Student: The target is a DUF192 domain-containing protein from Oxalobacteraceae: MRHLSIDVPDTEAGRLELMIATSSIERMRGLLGRAALGPRQGMLLPKCGMIHTFGMAYPIDVVYLDRRNRVLKVSPALAPRRMDGHWRARSVLELAAGVAQACGIRPGCALALPGGGGR

The starting binder is an antibody Fv: VH: QVQLVQSGAEVKKPGSSVKVSCKASGGFSNNYVVSWVRQAPGQGLEYLGEVLLIFDVTNYNKKFKGRVTITADKSTSTAYMELSSLRSEDTAVYYCARASVSINDGSEKDYYWGQGTMVTVSS VL: DVVMTQSPLSLPVTLGQPASISCRSSQSLLAGNGNSYLNWFQQRPGQSPRRLIYKASTRDSGVPDRFSGSGSGTDFTLKISRVEAEDVGVYYCMQGSSNPLTFGQGTKLEIK

This is the structural model for those sequences.
């Protein structure tokens, strides 16, 4: 599991500390079996367009990103035991509930992530 | 019409295991969740666990301390629940239930229950 | 575990009269999309459960419109506008948001 710190659109909100799922097993497991994310933590799932929350004990914010790391959709406080996705998404960012709004992450924003391909 | 048909009643001794089957006449789809619920005589409903078929993800009620194993075989449209280390308090009717899980907070549609399987645990 | 508490546990009702069943959750079932993932089930004597209501207020397919659900967050109500003889049975609420899924204790509806 790799770790990364990024700037967020609301520059007054500070930075996010991301765990990056680097294997197929890590992408499939996501946050399962982990402690709840803190207010400045997230998990990035590369090569992912759909997620589920089966087995989760708490809601999360889910951010769908295109291949240029632009935000396609935000599903705020997604309840456990749901399936959610976006057909154009190329990666998914999971945050603690409320964090997307607190960081100014909204559809149309571009996130400062490595390997976004942005040409 | 979808029917969930469960295996027949069983009488078991303490310490043994039971495996209940649940076959869906309409088949299984990737977006289905199959859940197992039991009801002791004269008591309420108790969740055992479930399997989400698209990712083969299982969730269990931790109350059972790993005694429950839930599996599904899509090729035969049959789900299974196995309860090990049986105790007299495991005497109950065991139900399977199936629902469609919609993407993007859709409804849980096509919610059907099996007829129940009586499992009796006695010396 | 999320505790679901039903009231009353026994509900004698005169045929043709309304009935109301309360369900309270030990923690909020409200999601960011405004849905509360609360289900209501009916179990007639000797039968398997049948879902009546999901997402707190949406009737399941084939459920008569005399059944309605309301509430959000932690407090929920199932109402039967006019009780019929076939409505005898036990009614359960269930939360669908947190593992393990948990049921209320049940409310036994009887015709008096």
């Amino acid at each position: 599991m790799r770790h990364l710190s990024i700037d967020v659109p609301d520059t007054e909100a500070g930075r996010l500390e991301l765990m990056i799922a680097t294997s197929s097993i890590e992408r499939m497991r996501g946050l399962l079996g982990r402690a709840a994310l803190g207010p400045r933590q997230g998990m990035l799932l590369p090569k992912c367009g759909m997620i589920h929350t089966f087995g989760m004990a708490y809601p999360i914010d889910v951010v769908y990103l295109d291949r240029r790391n632009r935000v396609l959709k935000v599903s705020p406080a997604l309840a456990p035991r749901r399936m959610d996705g976006h057909w154009r998404a190329r990666s998914v960012l999971e945050l603690a509930a409320g964090v997307a709004q607190a960081c100014g992450i909204r559809p149309g924003c571009a996130l400062a992530l490595p390997g976004g391909g942005g040409r | 019409q979808v029917q969930l048909v469960q295996s027949g009643a069983e009488v078991k001794k303490p310490g043994s295991s039971v495996k209940v089957s649940c076959k869906a006449s309409g088949g299984f789809s990737n977006n289905y969740v199959v859940s197992w619920v039991r009801q002791a005589p004269g008591q309420g409903l108790e969740y055992l666990g479930e399997v989400l078929l698209i990712f083969d993800v299982t969730n269990y009620n931790k109350k059972f301390k790993g005694r429950v194993t839930i599996t599904a075989d899509k090729s035969t449209s049959t789900a299974y629940m196995e309860l090990s280390s049986l105790r007299s308090e495991d005497t109950a009717v065991y139900y399977c239930a199936r629902a469609s899980v919609s993407i993007n907070d859709g409804s849980e549609k096509d919610y059907y229950w099996g007829q129940g399987t009586m499992v009796t645990v006695s010396s | 575990d999320v505790v679901m508490t039903q009231s009353p546990l026994s509900l004698p009702v005169t045929l043709g009269q309304p009935a109301s069943i309360s369900c309270r959750s030990s923690q909020s079932l409200l999601a960011g999309n405004g849905n509360s993932y609360l289900n209501w089930f009916q179990q007639r004597p000797g039968q398997s459960p049948r879902r009546l209501i999901y997402k707190a207020s949406t009737r399941d397919s084939g459920v008569p419109d005399r059944f309605s659900g309301s509430g959000s967050g932690t407090d929920f109500t199932l109402k039967i506008s006019r009780v019929e003889a076939e409505d005898v049975g036990v009614y359960y609420c269930m939360q669908g948001s947190s593992n393990p899924l948990t049921f209320g204790q049940g409310t036994k509806l009887e015709i008096k």

How does it sit on the target?

Tutor: All structures and binding effects here are computed, with nothing measured. Numbering is sequential along each chain; H: and L: mark the antibody's heavy and light chains, and unprefixed residues are the target's.

The heavy-chain loops cover Met50, His52, Phe54 and Met83. H:Asn104 hydrogen-bonds to Lys73, Met83 and Gly85, while H:Glu50 and H:Glu108 form salt bridges with Arg81. The light chain meets Ala77, Ala79, Arg81 and Arg82.

Student: In CDR-L3, L:Leu101 rests against Arg81. What does L:Leu101→Ser do?

Tutor: That design is a poorer predicted binder. Serine only grazes Arg81, probably being too short to support its long side chain. The starting design remains the parent, the best so far and the basis for comparison.

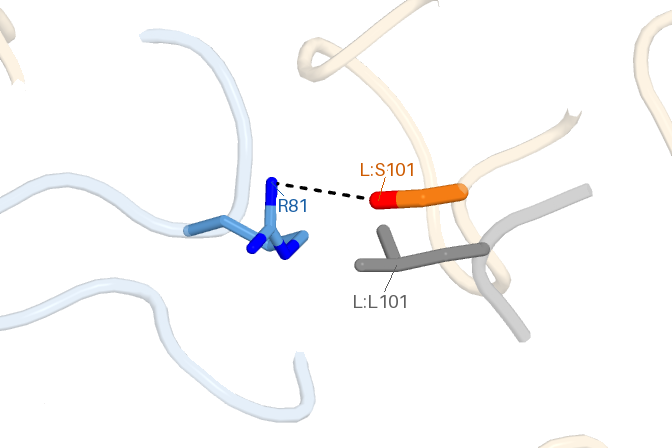
L:Leu101→Ser beside Arg81, with the old side chain gray, the new one orange and the target blue. In every panel, a dashed line is a polar contact in that particular model; the text goes by what most predictions agree on, which may be fewer bonds.

Student: L:Gly32 in CDR-L1 and L:Gly96 in CDR-L3 hydrogen-bond through their backbones to Ala77 and Arg82, respectively. What about L:Gly32→Leu/L:Gly96→Ser?

Tutor: It ranks worse than the parent. Leucine lies against Ala77 and serine skims Pro80, Arg81 and Arg82, but both hydrogen bonds disappear. That may explain the decline, though neither substitution is isolated.

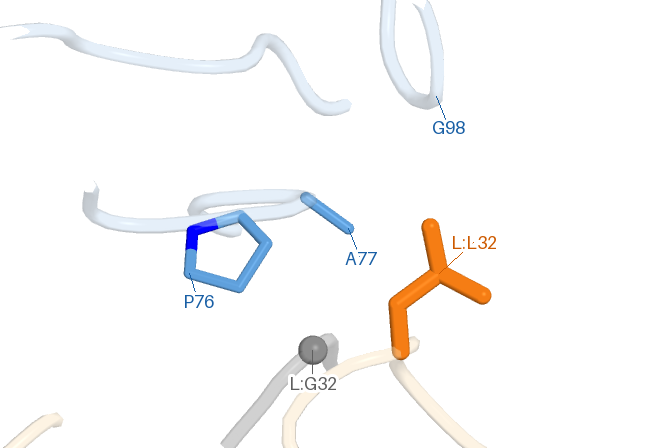
L:Gly32→Leu near the target's Pro76 and Ala77.

Student: And L:Gly96→Asp alone, where the backbone bonds to Arg82?

Tutor: Predicted affinity is higher, and this becomes the parent. Aspartate keeps the backbone bond and adds salt bridges to Arg81 and Arg82. Its negative charge seems well placed for these adjacent positive side chains.

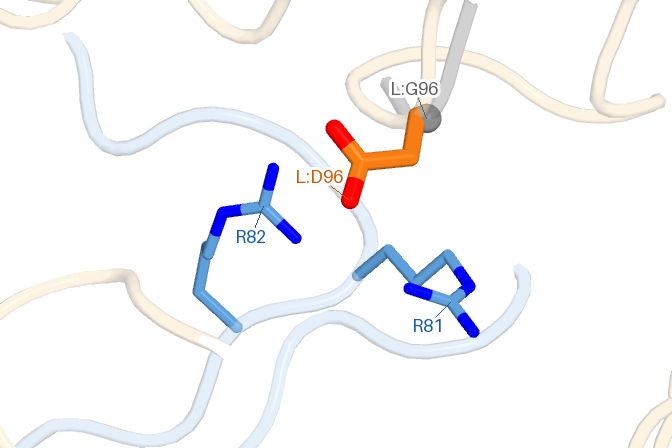
L:Gly96→Asp with Arg81 and Arg82.

Student: L:Tyr37 in CDR-L1 lies against Ala79 and Arg82. How does L:Tyr37→Asn fare?

Tutor: It is far inferior by the score. Asparagine hydrogen-bonds to Arg82, but the ring's packing is gone, as is the bond from L:Gly32 to Ala77. A small polar group apparently cannot replace that broad aromatic surface.

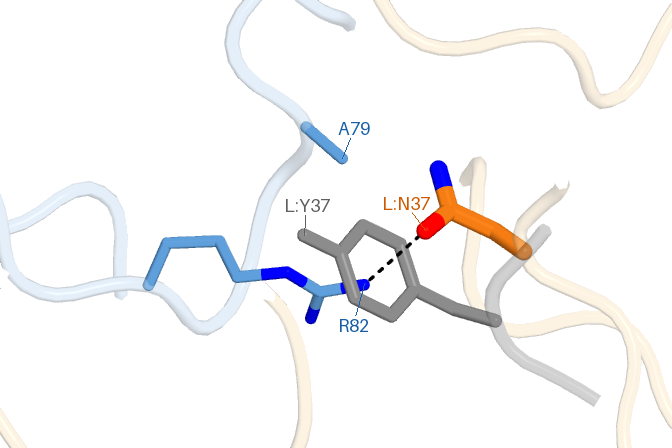
L:Tyr37→Asn with Ala79 and Arg82.

Student: In CDR-H3, H:Ser100 has no lasting target contact, and H:Glu108 pairs with Arg81. What follows from H:Ser100→Leu/H:Glu108→Asp?

Tutor: The pair is computed to be favorable, and both are carried forward. Neither new residue consistently touches the target, and the salt bridge is lost, so the contacts don't explain the gain.

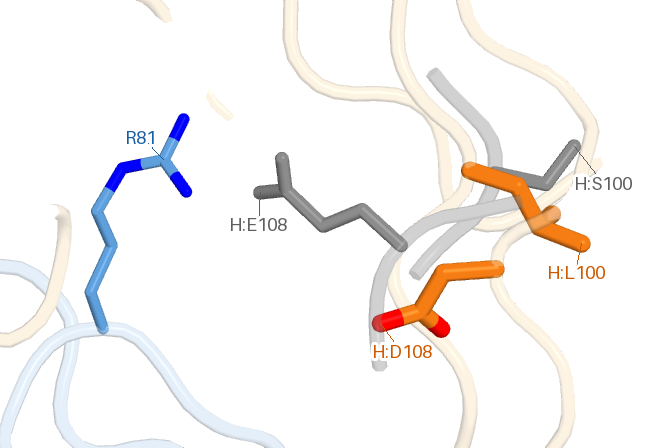
H:Ser100→Leu/H:Glu108→Asp, shown with Arg81.

Student: H:Ser35 in CDR-H1 just brushes Arg81. What happens with H:Ser35→Glu?

Tutor: Predicted affinity is about the same, so the parent stays. Glutamate forms a salt bridge with Arg81, but that arginine already has H:Glu50 and L:Asp96 as partners, and another acid may add little.

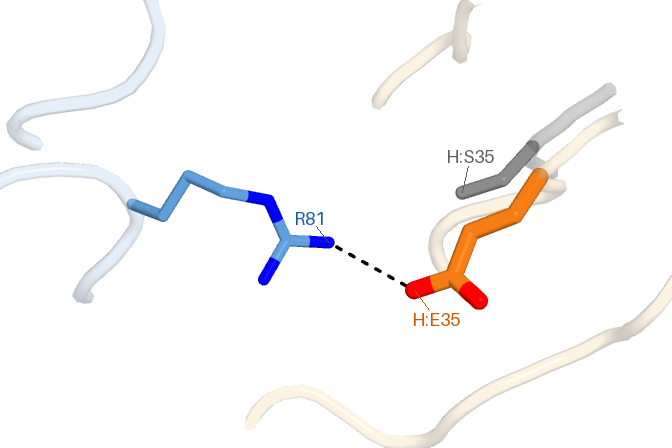
H:Ser35→Glu beside Arg81.

Student: L:Asp96 bridges both arginines, while L:Pro100 makes no regular contact. What about L:Asp96→Gly/L:Pro100→Thr?

Tutor: It ranks level with the parent and is not kept. Glycine gives up the salt bridges, but H:Asp105 and H:Asp108 now pair with Arg82. They may compensate, suggesting that the charge can come from another loop.

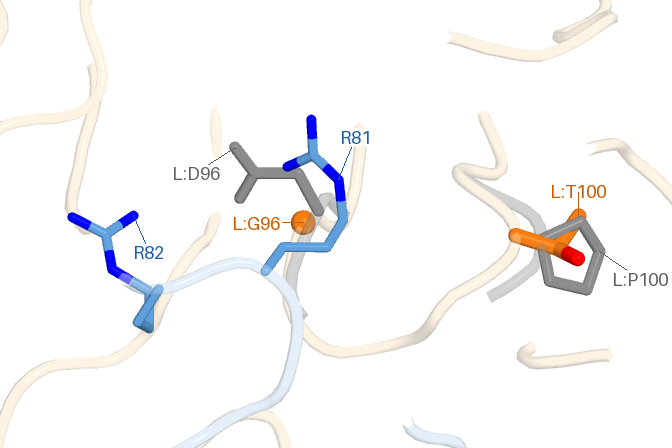
L:Asp96→Gly/L:Pro100→Thr with Arg81 and Arg82.

Student: In the parent, H:Asn59 of CDR-H2 has only glancing contact with Phe54 and Gly55. Does H:Asn59→His matter?

Tutor: It is computed to be roughly neutral, leaving the parent unchanged. Histidine finds no stable contact, and although L:Asn99 settles against Arg81, that brings no evident benefit.

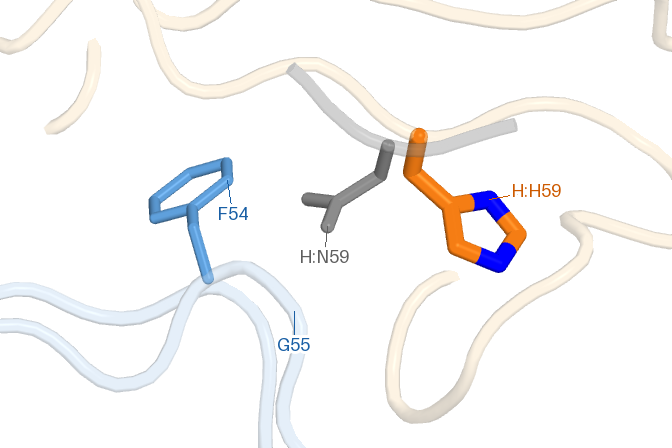
H:Asn59→His near Phe54 and Gly55.

Student: H:Asn104 in CDR-H3 hydrogen-bonds to Lys73, Met83 and Gly85, and L:Leu101 leans on Arg81. How does H:Asn104→Ser/L:Leu101→Tyr compare?

Tutor: Predicted affinity is much lower. Tyrosine still lies against Arg81, but serine keeps none of the asparagine's hydrogen bonds. Losing that network is a plausible cause, although the bulkier tyrosine could also contribute.

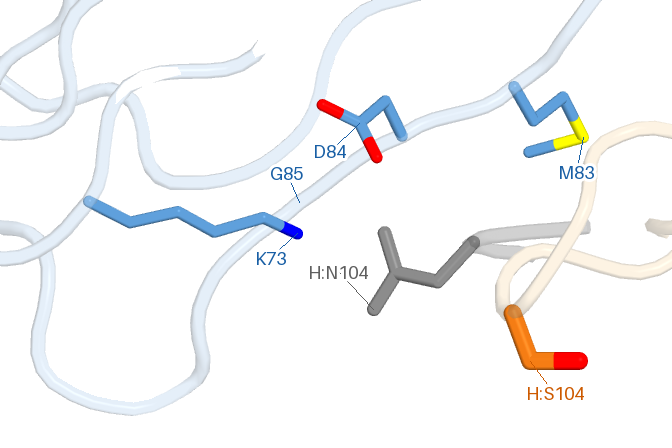
H:Asn104→Ser with Lys73, Met83, Asp84 and Gly85.

Student: H:Asn59 skims Phe54 and Gly55, L:Ala31 in CDR-L1 brushes Ala77 and Ala79, and L:Pro100 has no firm contact. What about H:Asn59→His/L:Ala31→Gly/L:Pro100→Thr?

Tutor: This is a better predicted binder and becomes the parent. H:His59 now sits against Gly55, and L:Asn99 hydrogen-bonds to the backbones of Gly55 and Met56. L:Gly31 and L:Thr100 make little or no contact, so the gain may come from repositioning their neighbors. No single substitution can take the credit.

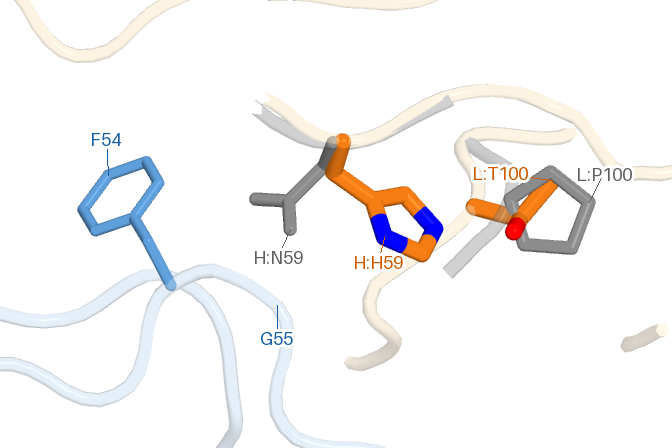
H:Asn59→His/L:Pro100→Thr near Phe54 and Gly55.

Student: L:Gly32 shares a backbone hydrogen bond with Ala77, and L:Tyr37 covers Ala79 and Arg82. What does L:Gly32→Ile/L:Tyr37→Asn do?

Tutor: The design ranks far worse. Isoleucine touches Pro76 and Leu78 but loses the Ala77 bond, while asparagine again trades aromatic packing for a hydrogen bond to Arg82. L:Asp96 also loses its salt bridge to Arg81. Since L:Tyr37→Asn alone is very costly in an earlier parent, it probably accounts for part of this drop.

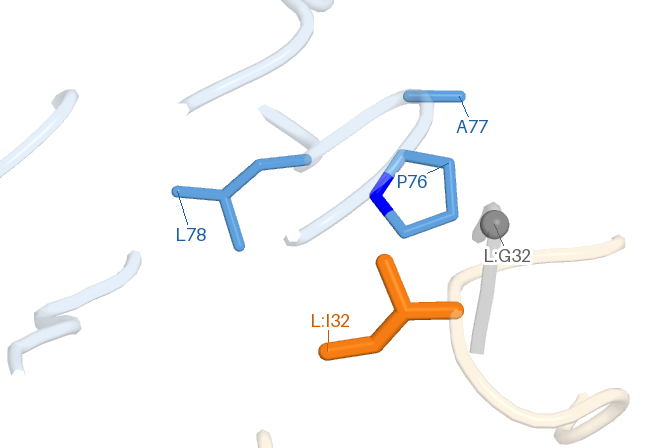
L:Gly32→Ile with Pro76, Ala77 and Leu78.

Student: H:Asn104 bonds to Lys73, Met83 and Gly85, L:Gly32 to Ala77, and L:Asn99 in CDR-L3 to Gly55 and Met56. How does H:Asn104→Gly/L:Gly32→Ser/L:Asn99→Thr fare?

Tutor: It is computed to be strongly unfavorable. H:Gly104 retains only the backbone bond to Met83, L:Ser32 bonds to Pro76 instead of Ala77, and L:Thr99 keeps the Met56 bond while merely touching Gly55. The thinner hydrogen-bond network may be responsible, but the cost cannot be divided among the sites.

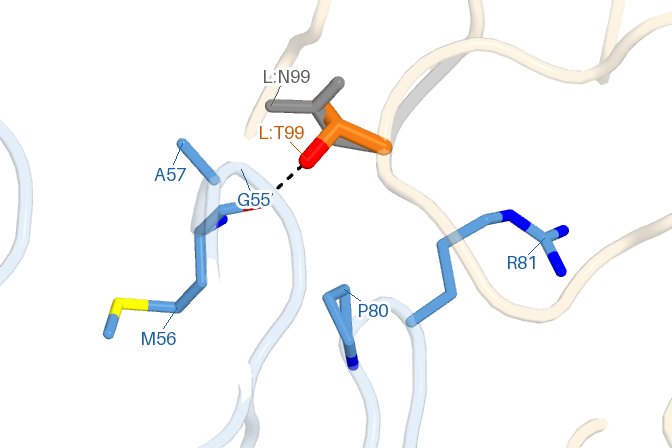
L:Asn99→Thr near Gly55, Met56 and Ala57.

Student: H:Leu52 in CDR-H2 rests on His52 and Phe54, H:Ser102 in CDR-H3 grazes Met83, and L:Tyr37 meets Ala79 and Arg82. What happens with H:Leu52→Ile/H:Ser102→Thr/L:Tyr37→Thr?

Tutor: The result is a much poorer predicted binder. H:Thr102 gains contact with Arg82 and a backbone bond to Met83, but H:Ile52 loses His52 and L:Thr37 loses Ala79. H:Ile103 also comes away from Met50 and Asp84. The lost packing seems to outweigh the additions, consistent with the other designs lacking that tyrosine.

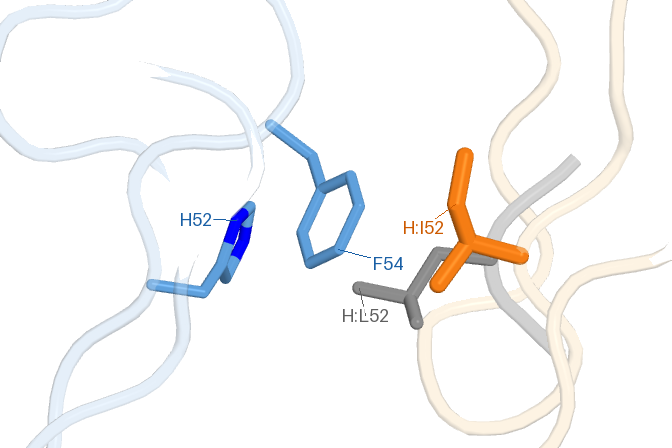
H:Leu52→Ile with the target's His52 and Phe54.

Student: And L:Gly32→Pro alone, where glycine bonds to the Ala77 backbone?

Tutor: By the score, it is inferior to the parent. Proline sits against Pro76, but the Ala77 bond is gone and L:Asn99 loses Gly55. Proline restricts the backbone and has no amide hydrogen to donate. Leucine, isoleucine and serine also lose the Ala77 bond in their designs, so it may depend on a loop shape that glycine adopts most easily.

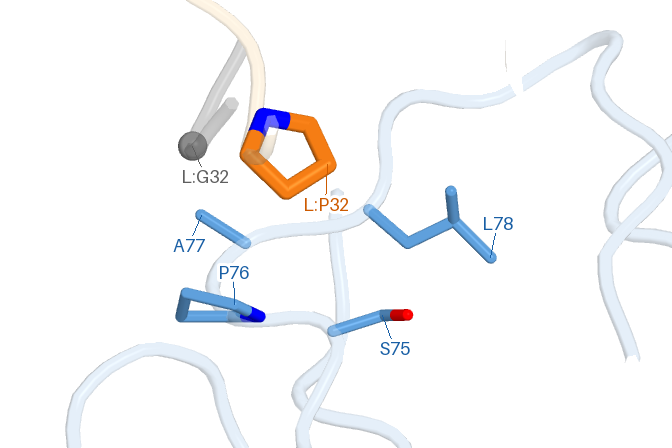
L:Gly32→Pro near Pro76, Ala77 and Leu78.

Student: H:Val33 in CDR-H1 touches Phe54, L:Asp96 pairs with both arginines, and L:Ser97 brushes Ala79 and Pro80. What follows from H:Val33→Asp/L:Asp96→Gln/L:Ser97→Leu?

Tutor: Predicted affinity is far lower. H:Asp33 stays against Phe54 and forms a salt bridge with Arg81. Glutamine keeps only the backbone bond to Arg82, leucine makes faint contacts, and L:Tyr37 loses Ala79. Placing a charge beside the nonpolar Phe54 ring may be costly, though the light-chain substitutions could matter too.

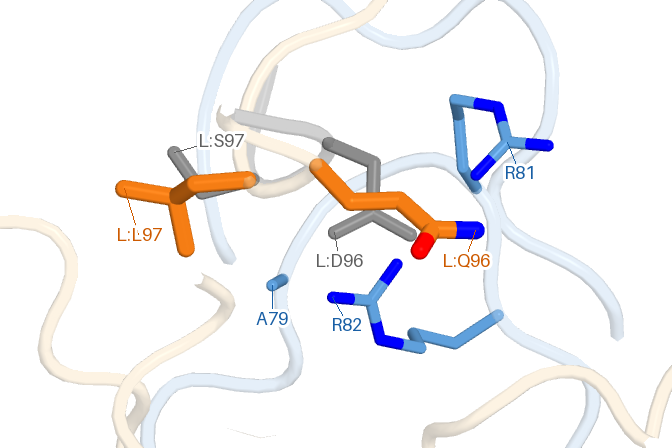
L:Asp96→Gln/L:Ser97→Leu with Ala79, Arg81 and Arg82.

Student: H:Val33 and CDR-H3's H:Val101 both lie against Phe54, and the latter also meets Met83. How does H:Val33→Asp/H:Val101→Phe compare?

Tutor: It ranks much worse, so the parent stays. Aspartate pairs with Arg81 but leaves Phe54, while phenylalanine contacts Phe54 and Arg81 but not Met83. H:Asn104 loses its Met83 bond as well. This patch probably suits compact nonpolar residues better than added charge and bulk, though the two effects aren't separated.

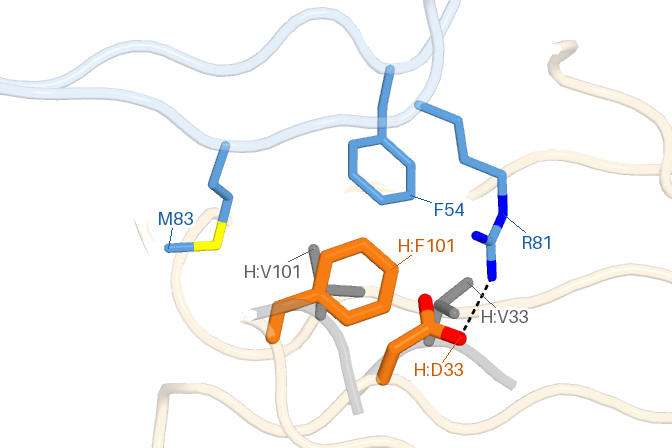
H:Val33→Asp/H:Val101→Phe with Phe54, Arg81 and Met83.

Student: Which design is best overall?

Tutor: It carries H:Asn59→His/H:Ser100→Leu/H:Glu108→Asp and L:Ala31→Gly/L:Gly96→Asp/L:Pro100→Thr. It ranks far better than the start, and its interface is predicted with confidence.

Its sequence is: VH: QVQLVQSGAEVKKPGSSVKVSCKASGGFSNNYVVSWVRQAPGQGLEYLGEVLLIFDVTHYNKKFKGRVTITADKSTSTAYMELSSLRSEDTAVYYCARALVSINDGSDKDYYWGQGTMVTVSS VL: DVVMTQSPLSLPVTLGQPASISCRSSQSLLGGNGNSYLNWFQQRPGQSPRRLIYKASTRDSGVPDRFSGSGSGTDFTLKISRVEAEDVGVYYCMQDSSNTLTFGQGTKLEIK

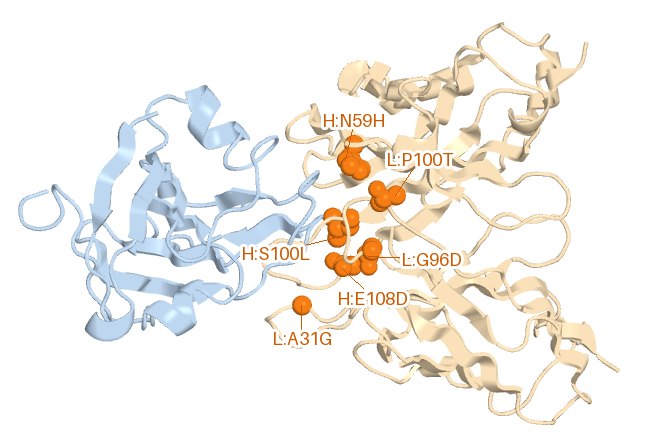
The final complex, with the target pale blue, the binder pale orange and side chains that differ from the start as orange spheres.

Student: What does this target want from a binder?

Tutor: The predictions favor negative charge near Arg81 and Arg82, supplied by H:Glu50 and L:Asp96, together with packing from aromatic L:Tyr37 and nonpolar L:Leu101. They favor hydrophobic cover over Met50, His52, Phe54 and Met83, notably from H:Val33, H:Leu52, H:Val101 and H:Ile103. They also favor hydrogen bonds from H:Asn104 to Lys73, Met83 and Gly85, from L:Asn99 to Gly55 and Met56, and from the backbone of L:Gly32 to Ala77. Several of these preferences rest only on combined substitutions or on modelled contacts.

The predictions argue against small polar replacements for L:Tyr37 or L:Leu101, replacing L:Gly32, shortening H:Asn104, and adding charge or bulk at the valines beside Phe54. An extra salt bridge to Arg81 does not by itself ensure higher predicted affinity.